Target, a GCN5-related N-acetyltransferase from Bacteroidota: MEISNQVIEIKTGFENMDINAVHQFLSKESYWAKGIPLETVKTALQNSFCIGLFEDEKQIGFARLVTDYATFGYLADVYVLKEYRGKGLSKMMIKYIMELDFAGSLRRILLATLDAHLLYSQFGFQLPENPERLMEIKRNNLYEDV

Starting design, a 63-residue minibinder: MSEEEREALELLLALSKIARNVLASSKSEDAEVELEIIFRRDGSVLVRAFADGEWTLYFVPRQ

The site comprised the target's N-terminal stretch, including the strand from I8 to I10, and a helix bearing L89, M92, K95 and Y96. The binder's third strand paired with that target strand through L57 and F59, while its helix lay against target I3, S4 and V7. All structures were computed, and each effect on binding was judged from a modelled interface rather than measured.

Round 1 combined L57T, Y58F and F59W, and was predicted to give a looser binder than the current lead, the starting design. Strand pairing held, but T57 no longer reached target Y96, and W59 shifted from target I10 toward I8 and G88. Binder P61 also lost target I8. F58 kept the tyrosine's contacts. No single substitution could be blamed from this variant alone.

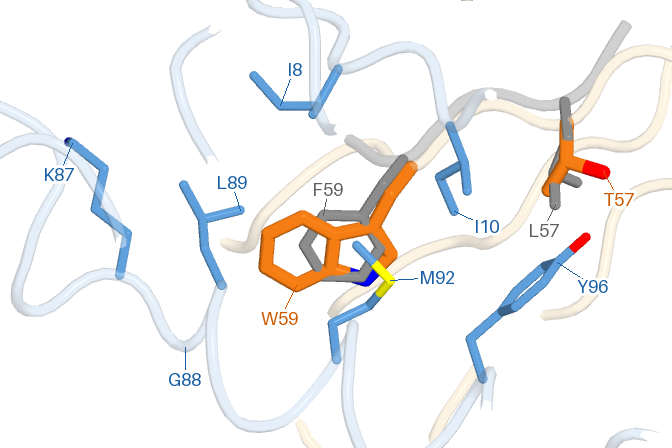
F59W and L57T near target I8, I10, L89, M92 and Y96, with old side chains gray, new ones orange and target residues blue. Throughout, dashed lines are the polar contacts of just the one model drawn; only those that persist from model to model count as bonds in the text.

In round 2, K17L, T56P and Q63R made a far weaker predicted binder than the current lead. L17 gave up the lysine's contact with target V7 and its salt bridge to target D56, and P56 only grazed target E9. R63 traded a hydrogen bond to target S4 for a position near the like-charged target K87. Any of these could have contributed.

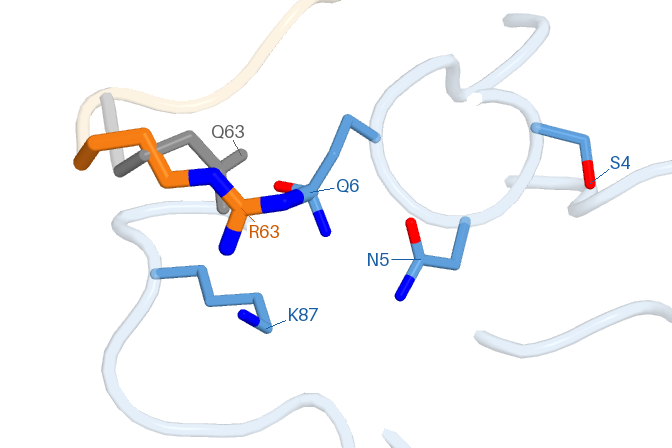
Q63R with target S4, N5, Q6 and K87.

Round 3 assessed R40Y, which was modelled to bind about as strongly as the current lead and was not kept. On the binder's first strand, R40 had rested against target K95 despite their shared positive charge. Tyrosine removed the repulsion but also most of the contact, and the two effects may have cancelled.

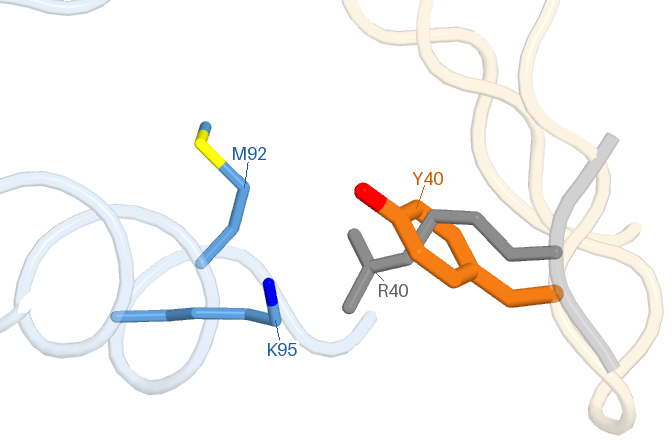
R40Y with target M92 and K95.

With P61E in round 4, predicted affinity sank far below that of the current lead. The proline, in the loop after the binder's third strand, had sat against target Q6 and I8. The glutamate variant could not be placed reliably, so its contacts offered no explanation. A rigid, nonpolar ring plausibly suited this spot better than a flexible, charged side chain.

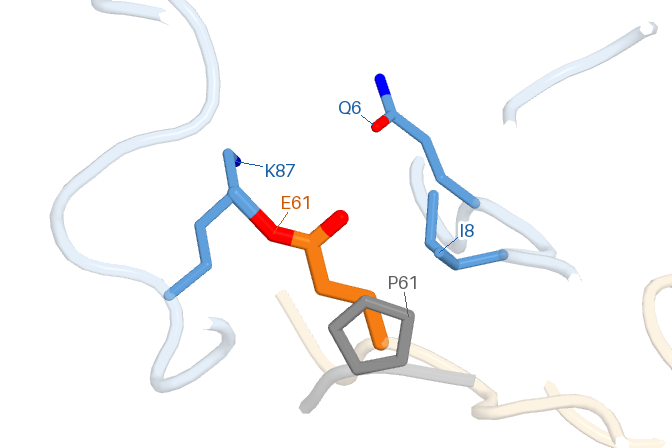
P61E with target Q6, I8 and K87.

Round 5, L57P, was expected to bind far more loosely than the current lead. P57 still touched target I10 and Y96 and kept a backbone hydrogen bond to I10, and binder D42 gained a salt bridge to target K91. However, binder K17 lost target V7, and binder F59 lost target I10. Proline lacks an amide hydrogen and fits strands poorly, so it may have strained the paired edge.

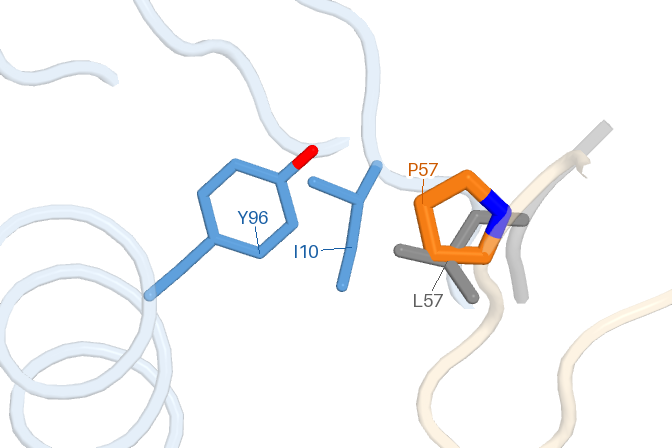
L57P with target I10 and Y96.

E10S, in round 6, was computed to be about as effective a binder as the current lead, which stayed in place. On the binder's helix, serine gave up the glutamate's packing against target I3 and S4 but kept the hydrogen bond to the S4 backbone. The longer side chain apparently added little.

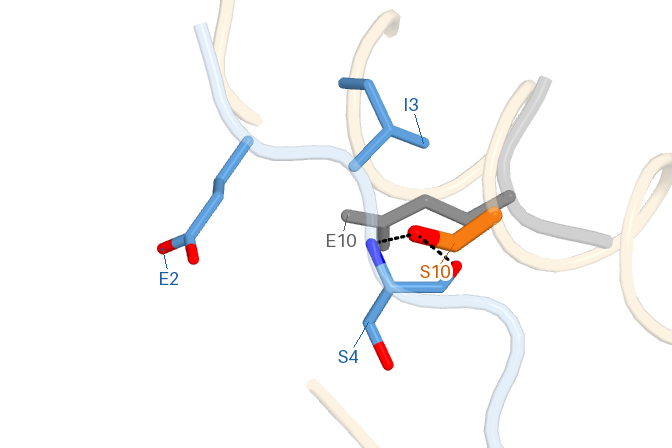
E10S with target E2, I3 and S4.

Round 7 tested L9A, K17R and R20K on the helix, and the variant was predicted to bind less strongly than the current lead. A9 scarcely reached target I3, which binder R6 also lost. R17 kept the salt bridge to target D56 but exchanged packing on V7 for hydrogen bonds to N5. Binder position 20 made no lasting contact either way. The new polar bonds may not have repaid the lost nonpolar packing.

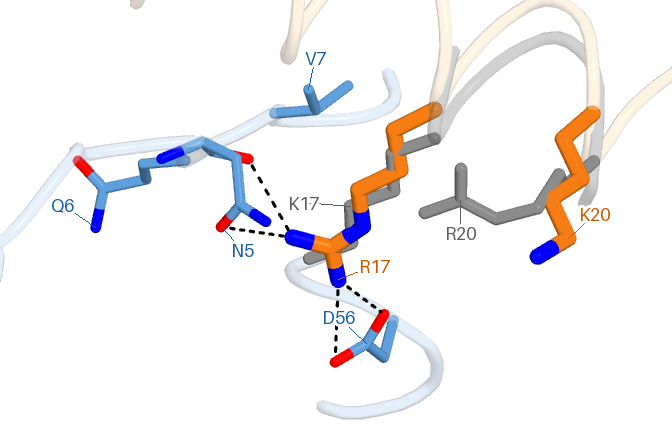
K17R and R20K with target N5, Q6, V7 and D56.

In round 8, L57Y lowered the modelled affinity relative to the current lead. Tyrosine kept the leucine's contacts with target I10 and Y96, but binder T56 lost target E9 and binder F59 lost target I10. The larger ring may have nudged its strand neighbours out of place.

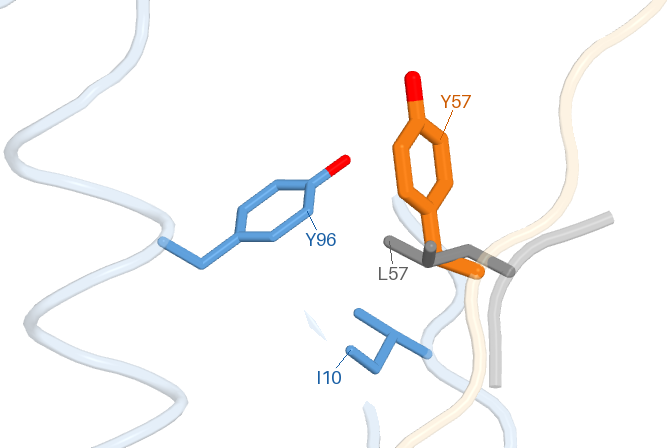
L57Y with target I10 and Y96.

Round 9 brought together S16E, R40E and L57P, giving a looser predicted binder than the current lead. Binder position 16 stayed clear of the target, while E40 turned the repulsion with target K95 into a salt bridge. As in round 5, binder D42 paired with target K91 and F59 lost target I10; binder Q63 also left target S4. The drop was smaller than with L57P alone, so the charge reversal may have helped, although it was not separated from S16E.

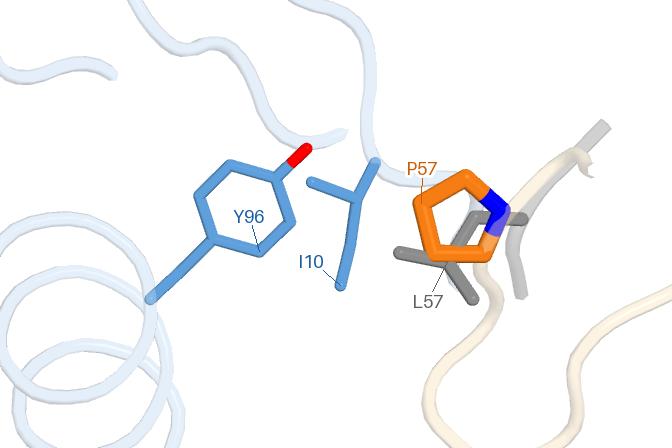
L57P with target I10 and Y96.

F59W by itself, in round 10, was a weaker predicted binder than the current lead. Phenylalanine had nestled among target I10, L89 and M92. Tryptophan kept L89, M92 and the backbone bond to I8, but its side chain left I10 for I8 and K87. The indole was probably too bulky to sit as well in this hydrophobic patch.

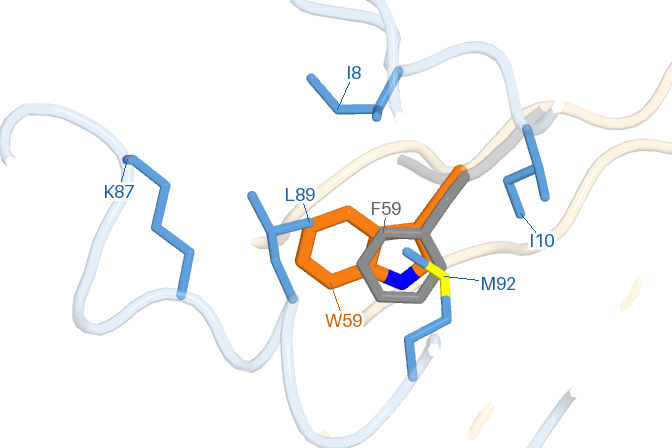
F59W with target I8, I10, K87, L89 and M92.

Round 11 assessed A19V, I38E and T56R, and the variant was computed to bind more strongly than the current lead. Neither binder position 19 nor 38 had a steady target contact before or after. On the third strand, T56 had simply rested against target E9, whereas R56 formed a salt bridge with it. That pairing was the likeliest source of the gain, though it was not isolated. Binder F59 lost target I10, so that contact was evidently not essential. All three substitutions were carried into the new lead.

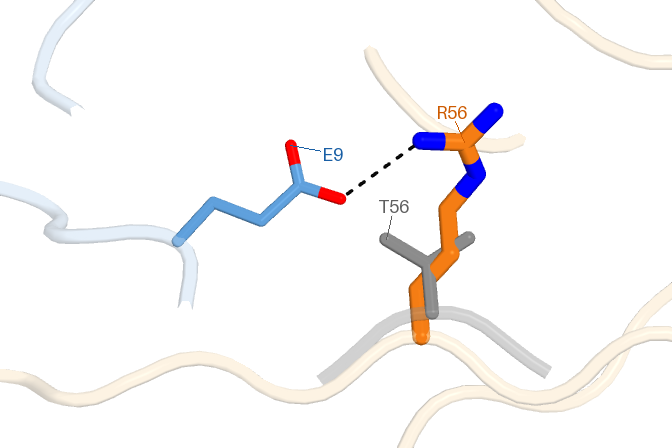
T56R with target E9.

With L57T in round 12, predicted affinity stayed about level with the current lead, and leucine was retained. Threonine lost target Y96 but kept both the packing and the backbone bond with target I10. Its branched side chain suits strands, and reaching Y96 appeared to be optional.

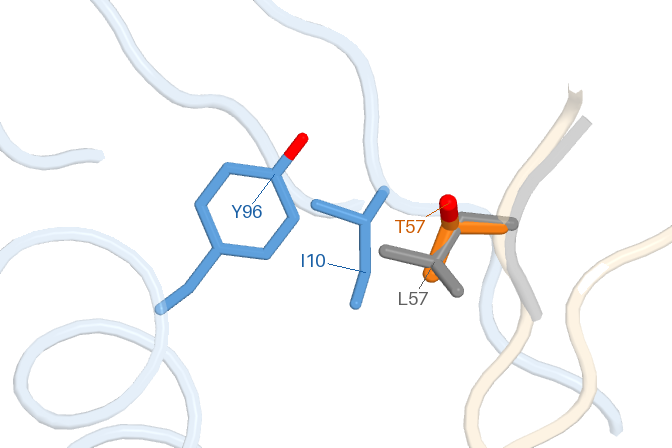
L57T with target I10 and Y96.

Round 13, L57V, was modelled as neither tighter nor looser than the current lead and was set aside. Valine likewise held target I10 and gave up Y96. Since valine and threonine have similar shapes, a compact fit to the strand seemed to matter more here than polarity.

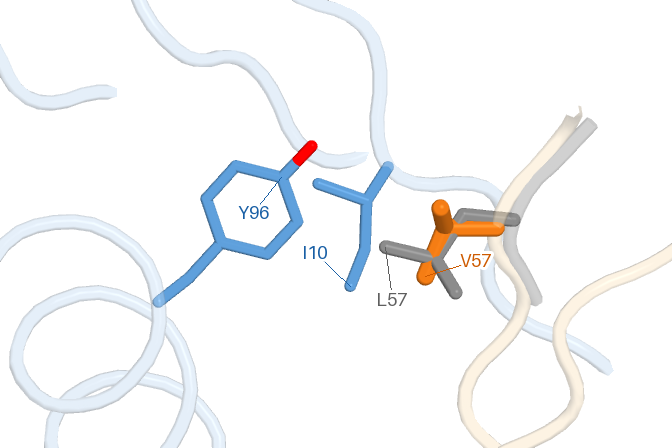
L57V with target I10 and Y96.

In round 14, Y58F yielded a stronger predicted binder than the current lead and replaced it. Both rings lay against target V7 and E9, so the contacts did not explain the gain. Removing the hydroxyl may have spared the cost of partly burying a polar group. The result also suggested that Y58F had not caused the loss in round 1.

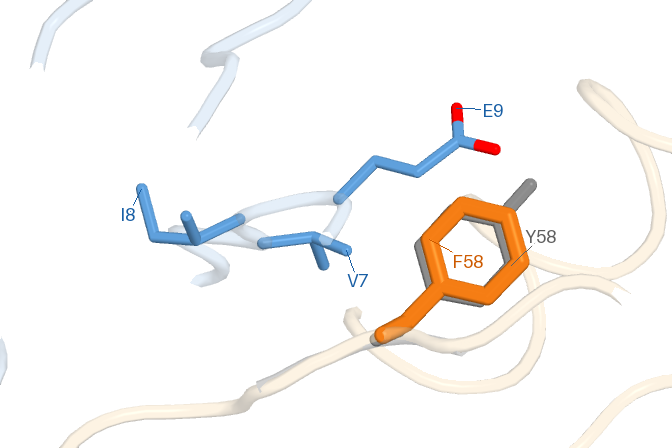
Y58F with target V7, I8 and E9.

Round 15 tested A14G, N21I and F59W, a variant expected to bind less strongly than the current lead. On the helix, position 14 only brushed target N5 and V7 before and after, and I21 lost the asparagine's faint contact with target E9. W59 added packing on target I8 while keeping L89 and M92. The outcome agreed with tryptophan's effect alone, though glycine could also have loosened the helix.

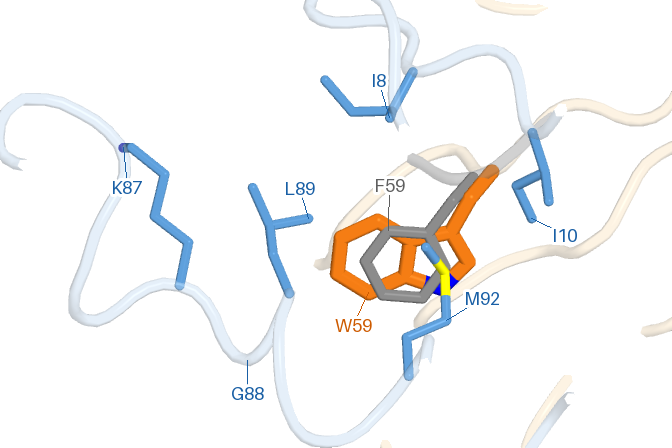
F59W with target I8, I10, L89 and M92.

For A14G, E29P and F59W in round 16, computed affinity fell below that of the current lead. G14 again stayed at the fringe of target N5 and V7, and binder loop position 29 remained away from the interface. W59 kept its backbone bond to target I8 but lost L89, packing only on M92. This again suggested a poor fit, without excluding the other substitutions.

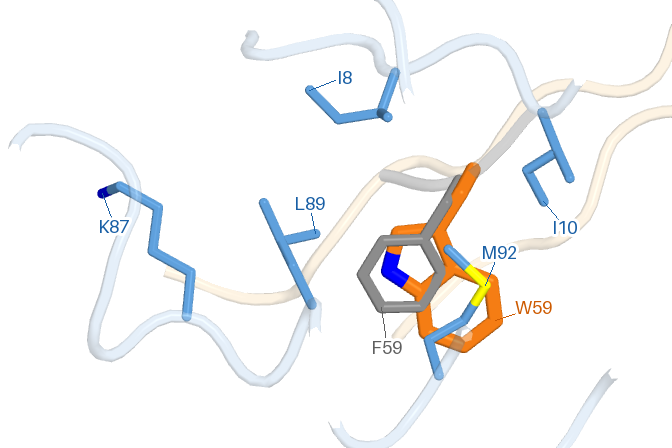
F59W with target I8, I10, K87, L89 and M92.

Round 17 combined K17L, L57N and F59L, and was predicted to be far looser than the current lead. L17 moved from target V7 to N5, N57 lost target Y96, L59 lost target L89, and binder R6 left target I3. Both backbone pairings survived. Losing Y96 had been tolerated earlier, so the other lost contacts, or asparagine's poor fit in strands, were more plausible causes.

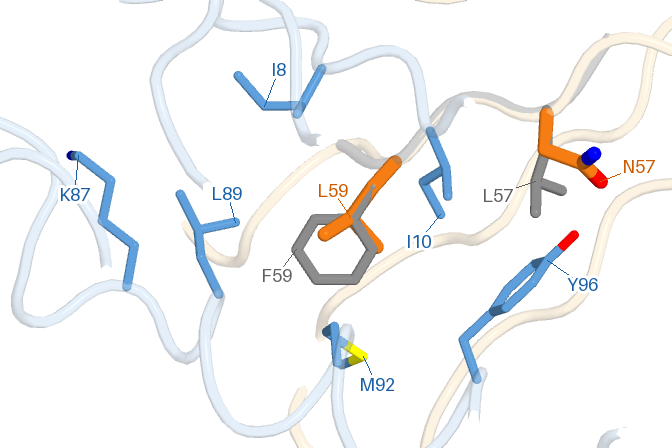
F59L and L57N with target I8, I10, L89, M92 and Y96.

In round 18, L23R, A51L and F59W made a weaker predicted binder than the current lead. Binder positions 23 and 51 had no steady target contact, and W59 packed on target I8 as well as L89 and M92. Along the helix, A14 gained target N5, but R6 and L9 lost target I3, and E10 lost its hydrogen bond to target S4. The helix may have shifted, adding to the tryptophan's likely cost.

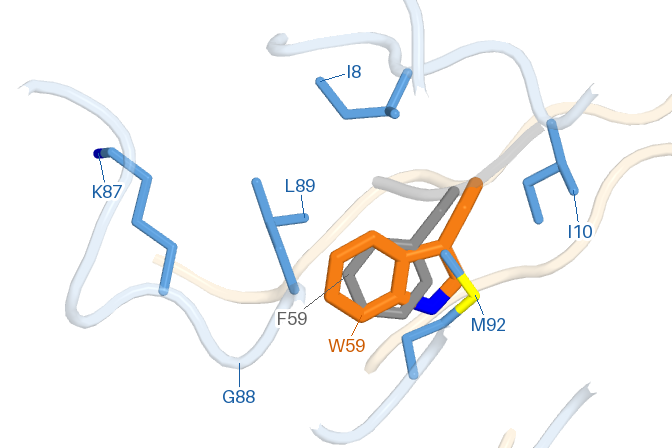
F59W with target I8, I10, L89 and M92.

The best design was the lead from round 14, carrying A19V, I38E, T56R and Y58F. Its interface was modelled with confidence, and it was predicted to bind far better than the starting design.

Final design: MSEEEREALELLLALSKIVRNVLASSKSEDAEVELEIEFRRDGSVLVRAFADGEWRLFFVPRQ

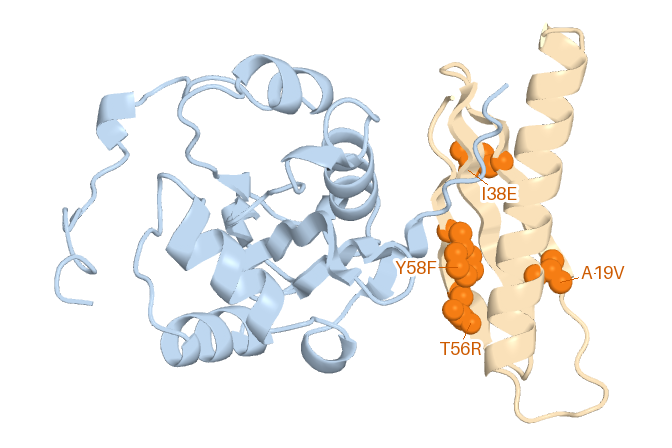
The whole final complex, with the target pale blue, the binder pale orange and side chains that differ from the start shown as orange spheres.

The predictions favored a binder whose third strand paired with target I8 and I10 and carried closely fitting side chains. At binder position 56 they favored arginine facing target E9, although it arrived with two other substitutions. Position 57 accepted leucine, valine or threonine against target I10, but not proline or tyrosine. Phenylalanine was preferred over tyrosine at 58, beside target V7 and E9, and over tryptophan at 59, against target L89 and M92. Proline at 61, on target Q6 and I8, was strongly preferred to glutamate.

Around that strand, the favored design kept binder R6 and L9 on target I3, K17 and I18 on target V7, and Q63 on target S4, though none of these was varied alone. Binder positions 10 and 40 tolerated serine and tyrosine, respectively. The predictions argued chiefly against proline or extra bulk in the paired strand, and against a negative charge in place of P61.